# A minibinder against a bacterial DUF4822 domain-containing protein

Target sequence: MKLKPIVAAVFALSTMMAFTAQANSTAKVEASAAVAKKLNAYEDIMVDKIWVTTEALDQDKKNVDPTNENVANFFGLAEYYPDGTFKMTTLDGKPKMQGDWSFSDDGKSRSITAKNDKGEVLFTRVVENVTVTPEEYTYRIYPAQDDKTKYFDIVHQVKK

Starting binder, 63 residues: QEIRDVSEEELAAFLFILLKKGVDSPYELKRELKKKYGSIQYEELKEKYKDVIQFFKDIMMPP

Here is the predicted structure of the unmutated complex.
Amino acid sequence: MKLKPIVAAVFALSTMMAFTAQANSTAKVEASAAVAKKLNAYEDIMVDKIWVTTEALDQDKKNVDPTNENVANFFGLAEYYPDGTFKMTTLDGKPKMQGDWSFSDDGKSRSITAKNDKGEVLFTRVVENVTVTPEEYTYRIYPAQDDKTKYFDIVHQVKK
Amino acid sequence: QEIRDVSEEELAAFLFILLKKGVDSPYELKRELKKKYGSIQYEELKEKYKDVIQFFKDIMMPP
């Protein structure tokens, strides 16, 4: 029963280019990156904190109901570690995603590489950062990529 | 749109394609699924395979 969706998801992910090679190379690259890389100044802001999604704002700076389907799935907790790994949960603490993270050198983008429990790469995602400060991390999403006039800013604050 | 059988594996493969293309909103996900399968079949697939769809929603929309 649950094995069918898991098998289908694993099959679809296994057909991505470089995934078998990526899985083996990812383990080596992650170890090398964790040992060799120093965090940039924007990444330093993110570590040693639990970031909680506290609100979503539309393009008019108006609060969006957290249960609105366009934003609800972005509400959660995120931790970013100095070794280049991250962990994300729902607001009530259920596991949601894990893998590798980085910010661009200018802090304008976050890259995440989602991985399963075996360390196999599922996908990579880049999002536009809006605010990166010790108290607030905000990124922007576009519900329709062909309409950049409509967007949501997903606001995170440090859990106290 | 003509309705045909869609296996869970076919739907998962298409959802993965959307994930790789950068789909990261429920609006865009719904639009792409309706475009691929039509509105009638989309509603059937949404109910029939809701666990698979929810799994992809959870991973494509990280906090």

The site on this DUF4822 protein took in an N-terminal helix, strands bearing Met88, Lys96, Phe123, Arg125 and Tyr139, the stretch from Glu69 to Gly76, and the loop from Pro143 to Asp146. All structures and binding effects here were model predictions, so experiments might show otherwise. Every substitution was made in the binder, on the best design so far. The starting design could not be placed on the target with confidence.

## The binder's helices and the loop between the first two

The first candidate combined Tyr27Phe and Glu28Asp in helix 2 with Phe55Leu in helix 3, and its predicted binding resembled that of the starting design. Phe27 lay against target Asn70, Pro143 and Ala144, Asp28 hydrogen-bonded to the main chain of target Pro143 and Gln145, and Leu55 found no stable partner. These contacts brought no clear gain, and the starting design was kept.

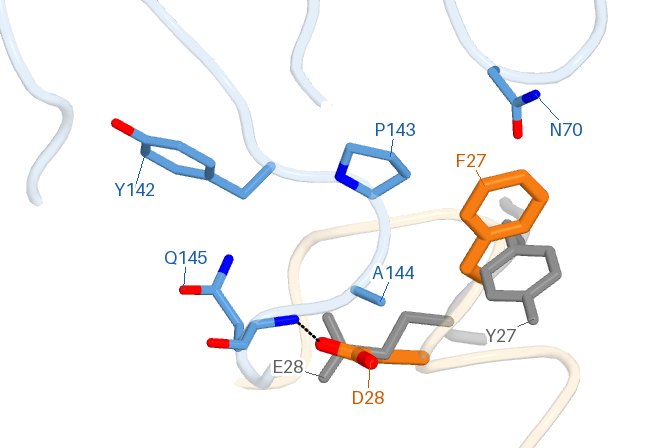
Tyr27Phe and Glu28Asp near target Asn70, Pro143, Ala144 and Gln145, with old side chains gray, new ones orange and target residues blue. In every panel, a dashed line is a polar contact in that particular model; some don't hold up in repeat predictions, and the text doesn't count them.

Leu19Tyr, in helix 1, impaired predicted binding. It exchanged an aliphatic side chain for a larger aromatic one, but neither design had a reliable pose from which to read a cause.

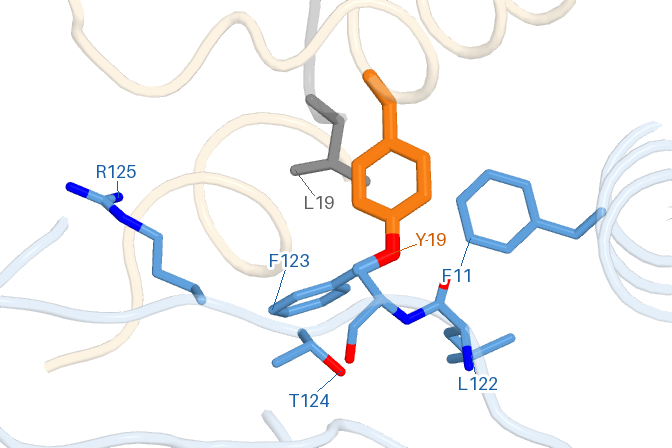
Leu19Tyr with target Leu122, Phe123 and Arg125.

The Asp24Val candidate was computed to bind more weakly. A charge was removed from the loop after helix 1, though placement remained too uncertain to link the decline to any contact.

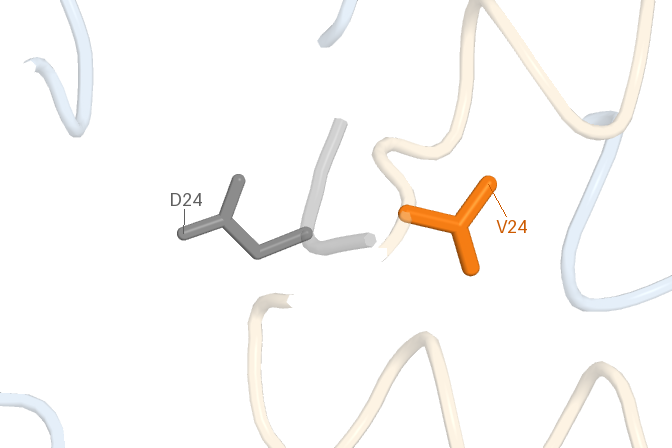
Asp24Val, with the old binder laid onto the new pose and no target residue close enough to draw.

When Glu8Leu and Ala12Phe in helix 1 were introduced with Ser25Val in the loop, modelled binding declined. The added hydrophobic surface produced no dependable pose, and the three effects could not be separated.

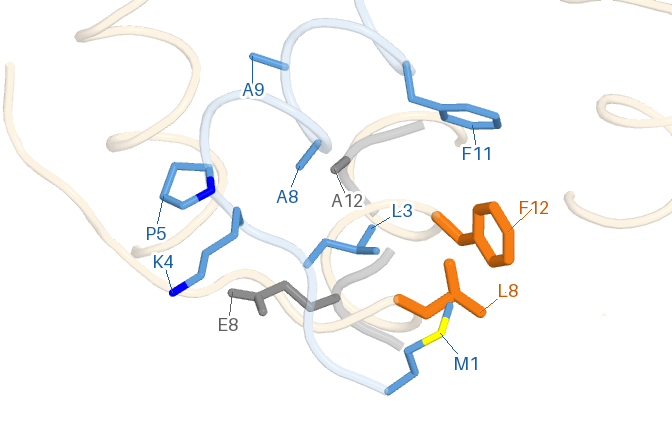
Glu8Leu and Ala12Phe beside target Lys4, Pro5, Ala8, Ala9 and Phe11.

## The binder's tail and the flanking helices

Predicted binding by the Pro63Asn candidate surpassed that of the best design so far. The binder now had a well-defined pose, with its C-terminal residue against target Gly76 and Met88. The Asn63 side chain hydrogen-bonded to target Lys96 and the main chain of Leu77 and Thr89, while its backbone bonded to target Arg110 and Tyr139. An amide can both donate and accept hydrogen bonds, unlike proline's ring, which probably helped anchor the tail. Asn63 was carried forward.

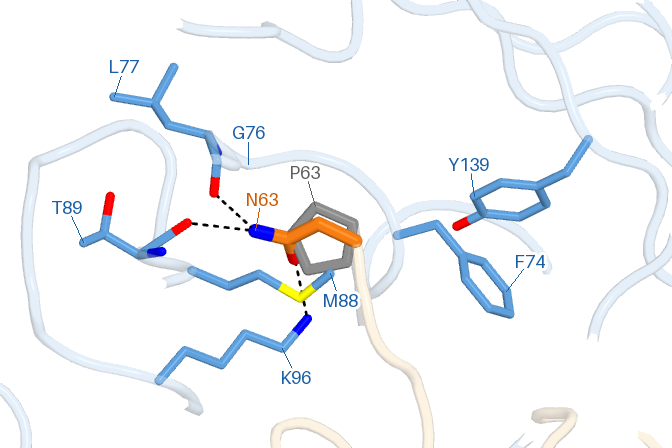
Pro63Asn among target Gly76, Leu77, Met88, Thr89, Lys96 and Tyr139.

Leu19Val, Glu28Asp and Phe55Met together did little to move predicted binding. Val19 preserved the packing on target Phe123 and the backbone bond to Arg125. Asp28 hydrogen-bonded to the main chain of target Pro143 and Gln145, which Glu28 had only grazed, but Met55 lost phenylalanine's contact with target Met17 and merely brushed Val7. Binder Phe56 and Met60 also picked up contacts. Gains and losses may have cancelled, and the set was not kept.

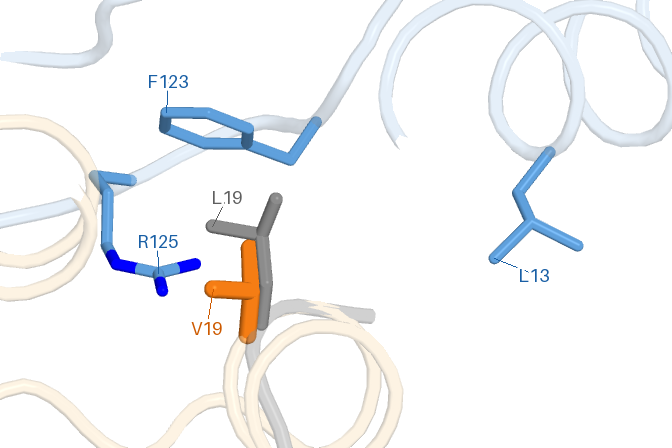
Leu19Val with target Leu13, Phe123 and Arg125.

All told, the Lys30Asn candidate was expected to bind about as well as the best design so far. The short, neutral side chain in helix 2 gave up a salt bridge to target Glu69, and binder Asp58 lost its packing on target Lys96. The salt bridge apparently contributed little, as is common for surface ion pairs. Lys30 stayed.

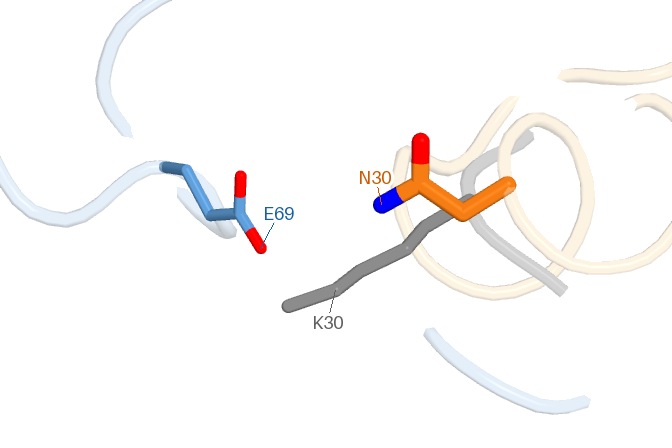
Lys30Asn opposite target Glu69.

When Glu9Pro, Ile59Arg and Pro62Asp were introduced, computed binding declined and the pose became uncertain. Glu9 had lacked a steady partner, but Ile59 had rested on target Met16, and Pro62 on target Met88, Met97, Ile112 and Arg125. Charges may have suited these largely nonpolar surroundings poorly, or proline may have disturbed helix 1.

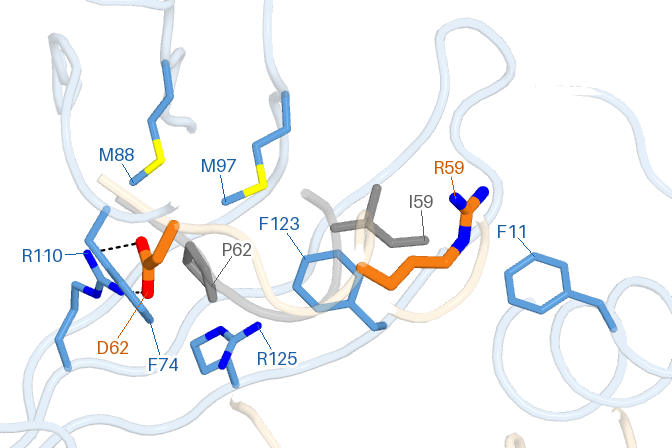
Pro62Asp and Ile59Arg with target Phe74, Met88, Met97, Phe123 and Arg125.

Predicted binding by the Asp58Leu candidate far surpassed that of the best design so far. In helix 3, Asp58 had hydrogen-bonded to target Asn73 and leaned on Lys96. Leu58 packed against both and added a backbone hydrogen bond to that lysine. Leucine probably suited the lysine's hydrocarbon stem and avoided the cost of partly burying a carboxylate.

Nearby, the backbone of binder Lys57 now bonded to target Asn73 in place of packing there, and binder Met61 reached target Asn70. The gain came even though binder Lys30 lost its salt bridge, Phe16 left target Leu13, and Glu28 approached the like charge of target Asp146. Leu58 was carried forward.

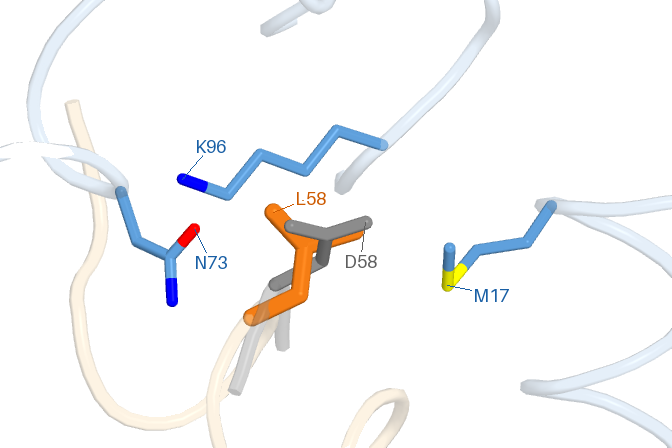
Asp58Leu with target Met17, Asn73 and Lys96.

## Contacts along the target's N-terminal helix and Pro143 loop

Ala12Leu left predicted binding much as it was. Alanine had grazed target Ile6, and leucine only grazed Ala9, so the extra bulk seemingly found nothing to fill. Binder Glu28 gained packing on target Gln145, while binder Met61 lost target Asn70. Ala12 was retained.

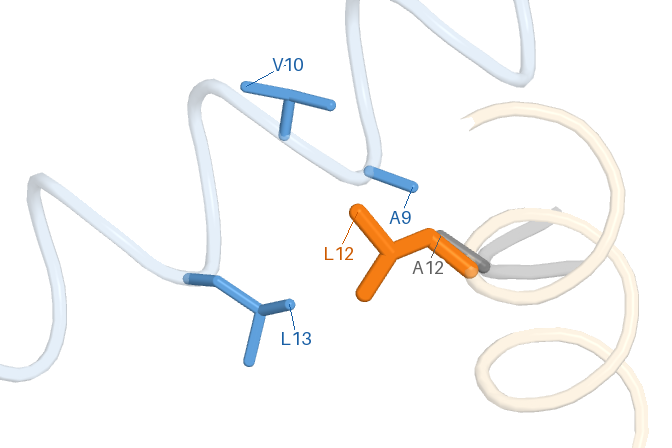
Ala12Leu facing target Ala9, Val10 and Leu13.

The Ser25Glu candidate was modelled to bind much more weakly. Ser25 had both packed against target Pro143 and hydrogen-bonded to its main chain, and glutamate kept only the packing. Binder Glu28 also lost its bond to the backbone of target Gln145, although it moved clear of Asp146. Serine's hydroxyl can donate to a backbone carbonyl and a carboxylate cannot, which may explain the cost.

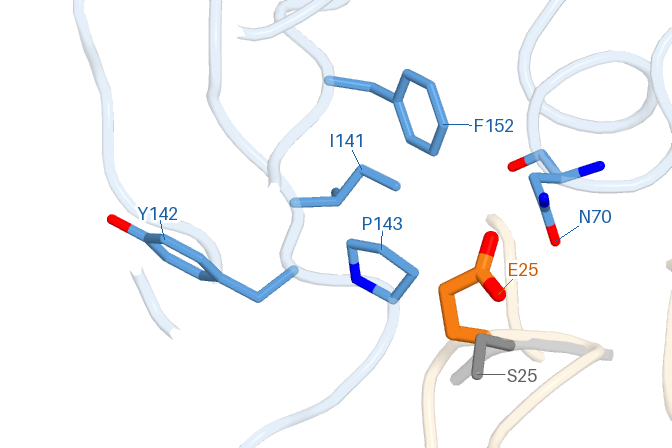
Ser25Glu beside target Asn70, Tyr142 and Pro143.

## The tail pocket and helix 1

When the Asn63Pro reversion was introduced, predicted binding declined. Proline still lay against target Gly76 and Met88, added packing on Phe74 and Lys96, and kept the backbone bond to Arg110. However, the hydrogen bonds to target Leu77, Thr89, Lys96 and Tyr139 disappeared. Extra packing, here and at binder Glu28, apparently could not replace them.

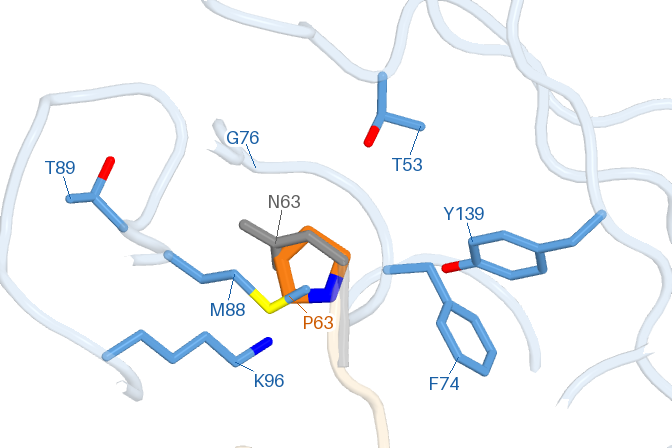
Asn63Pro among target Phe74, Gly76, Met88, Thr89 and Lys96.

Computed binding by the candidate with Lys20Gly, Arg31Gly and Phe56Leu trailed far behind that of the best design so far, with no reliable pose. Arg31 had formed a salt bridge with target Asp146, whereas Lys20 had only brushed target Leu122 and Phe123, and Phe56 had no steady partner. Losing the bridge may have mattered, but two helical glycines and a smaller residue in helix 3 could also have loosened the fold.

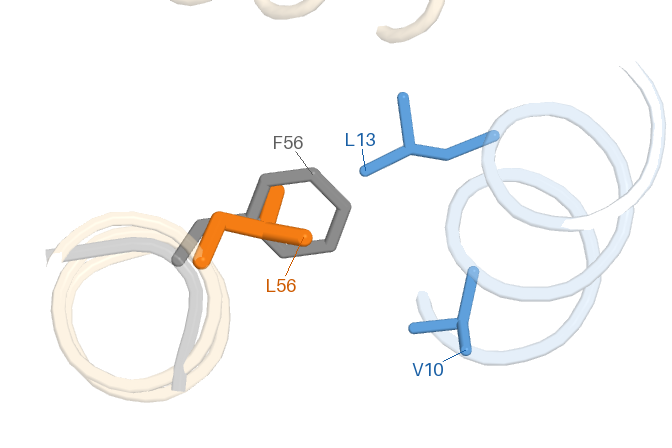
Phe56Leu near target Val10 and Leu13.

Asn63Ser impaired predicted binding. Serine kept the packing on target Gly76 and Met88 and the bonds to Lys96 and Tyr139, and its backbone traded target Arg110 for His156. It did not bond to the main chain of target Leu77 or Thr89, and binder Lys57 and Met61 each lost a contact. Proline had missed the same two main-chain partners, suggesting that asparagine's reach to them mattered.

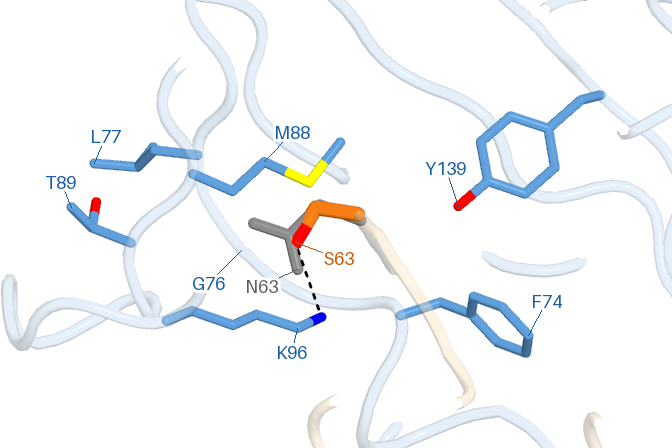
Asn63Ser with target Gly76, Leu77, Thr89, Lys96 and Tyr139.

All told, the candidate carrying Phe16Tyr, Gly22Glu and Asn63Gln was predicted to bind far more weakly, and its placement became uncertain. Phe16 had packed on target Leu122, and Gly22 had lightly touched target Arg125. Glutamine's extra methylene may have pushed the amide out of register with its partners, but the added hydroxyl at 16 or the lost loop glycine could also have been responsible.

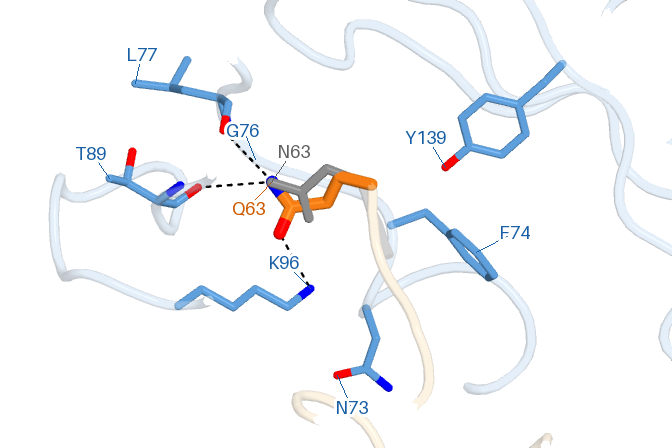
Asn63Gln with target Gly76, Leu77, Thr89, Lys96 and Tyr139.

When Leu19Met, Lys57Leu and Pro62Leu were introduced, modelled binding improved. Met19 and Leu57 made the same contacts as their predecessors. Leu62 kept proline's packing on target Met88, Met97, Ile112 and Arg125 and its backbone bond to Tyr139, and also reached Phe123. Binder Glu8 and Phe16 gained contacts with target Pro5 and Leu13 respectively, while Met61 lost target Asn70. A better-filled pocket at 62 was a plausible reason, though no substitution was tested alone. All three were carried forward.

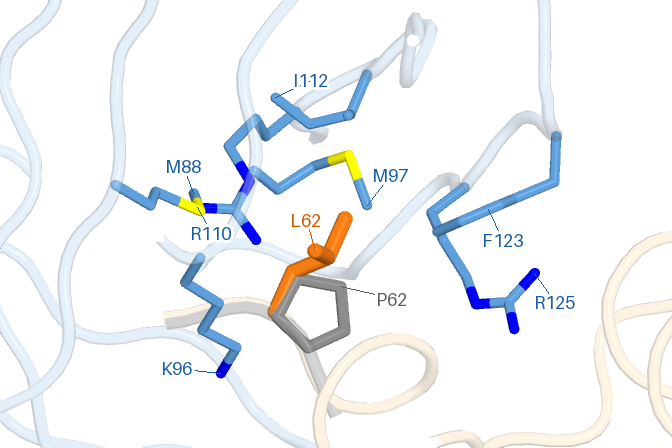
Pro62Leu among target Met88, Met97, Ile112, Phe123 and Arg125.

Predicted binding by the candidate with Glu8Asp, Met19Leu and Ser25Ala fell far below that of the best design so far, and no pose could be trusted. Glu8 had packed on target Pro5 and Ala8, and Met19 on target Phe123, a contact Leu19 had also made earlier. Alanine, like glutamate, lacked serine's hydroxyl for bonding to target Pro143, making position 25 a likely but unproven contributor.

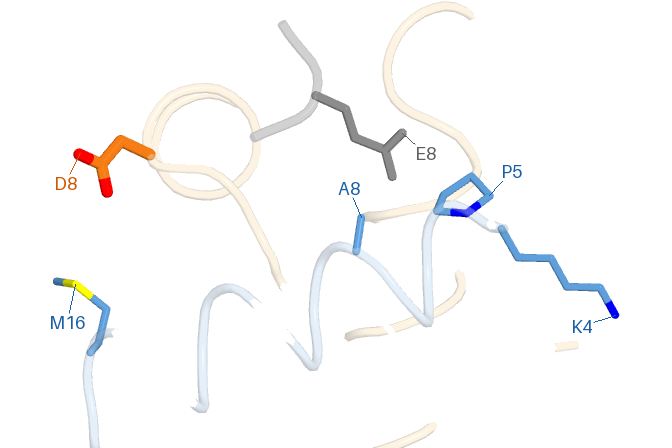
Glu8Asp near target Lys4, Pro5 and Ala8, with the candidate laid onto the earlier design's pose.

Glu28Ser, Met60Glu and Asn63His together sharply impaired computed binding and left the pose unresolved. Glu28 had packed on and hydrogen-bonded to target Gln145, and the backbone of Met60 had bonded to target Arg125. A rigid histidine ring may have been unable to reproduce asparagine's hydrogen bonds, although the other substitutions could have shared the cost.

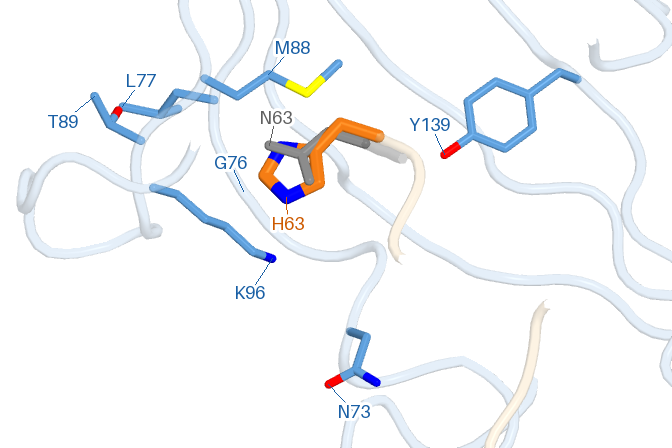
Asn63His among target Gly76, Leu77, Met88, Thr89, Lys96 and Tyr139.

## What the predictions favored

The best design overall carried Leu19Met, Lys57Leu, Asp58Leu, Pro62Leu and Pro63Asn. It had a confidently modelled interface and was predicted to bind far better than the start.

Its sequence: QEIRDVSEEELAAFLFILMKKGVDSPYELKRELKKKYGSIQYEELKEKYKDVIQFFLLIMMLN

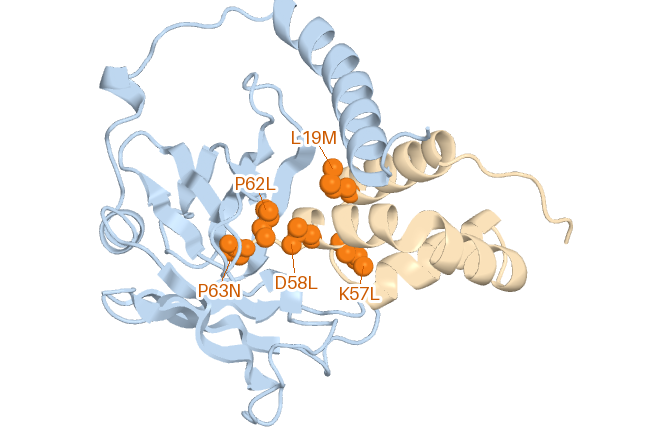
The whole final complex, with the target pale blue, the binder pale orange and side chains that differ from the start as orange spheres.

The predictions favored an interface anchored by the end of binder helix 3 and the tail. Position 63 did best with asparagine, whose amide reached the main chain of target Leu77 and Thr89. Position 58 preferred leucine to aspartate against target Asn73 and Lys96. With less direct evidence, position 62 suited a nonpolar side chain among target Met88, Met97, Ile112 and Phe123.

Further support came from serine at binder 25 bonding to target Pro143, an aliphatic residue or methionine at 19 on target Phe123, and possibly Arg31 pairing with target Asp146. The salt bridge from binder Lys30 and extra bulk at 12 mattered little. The predictions argued against proline or serine at 63 and glutamate at 25. More tentatively, since these appeared only in combinations, they argued against larger residues at 63, charges at 59, 60 or 62, and glycines within the helices.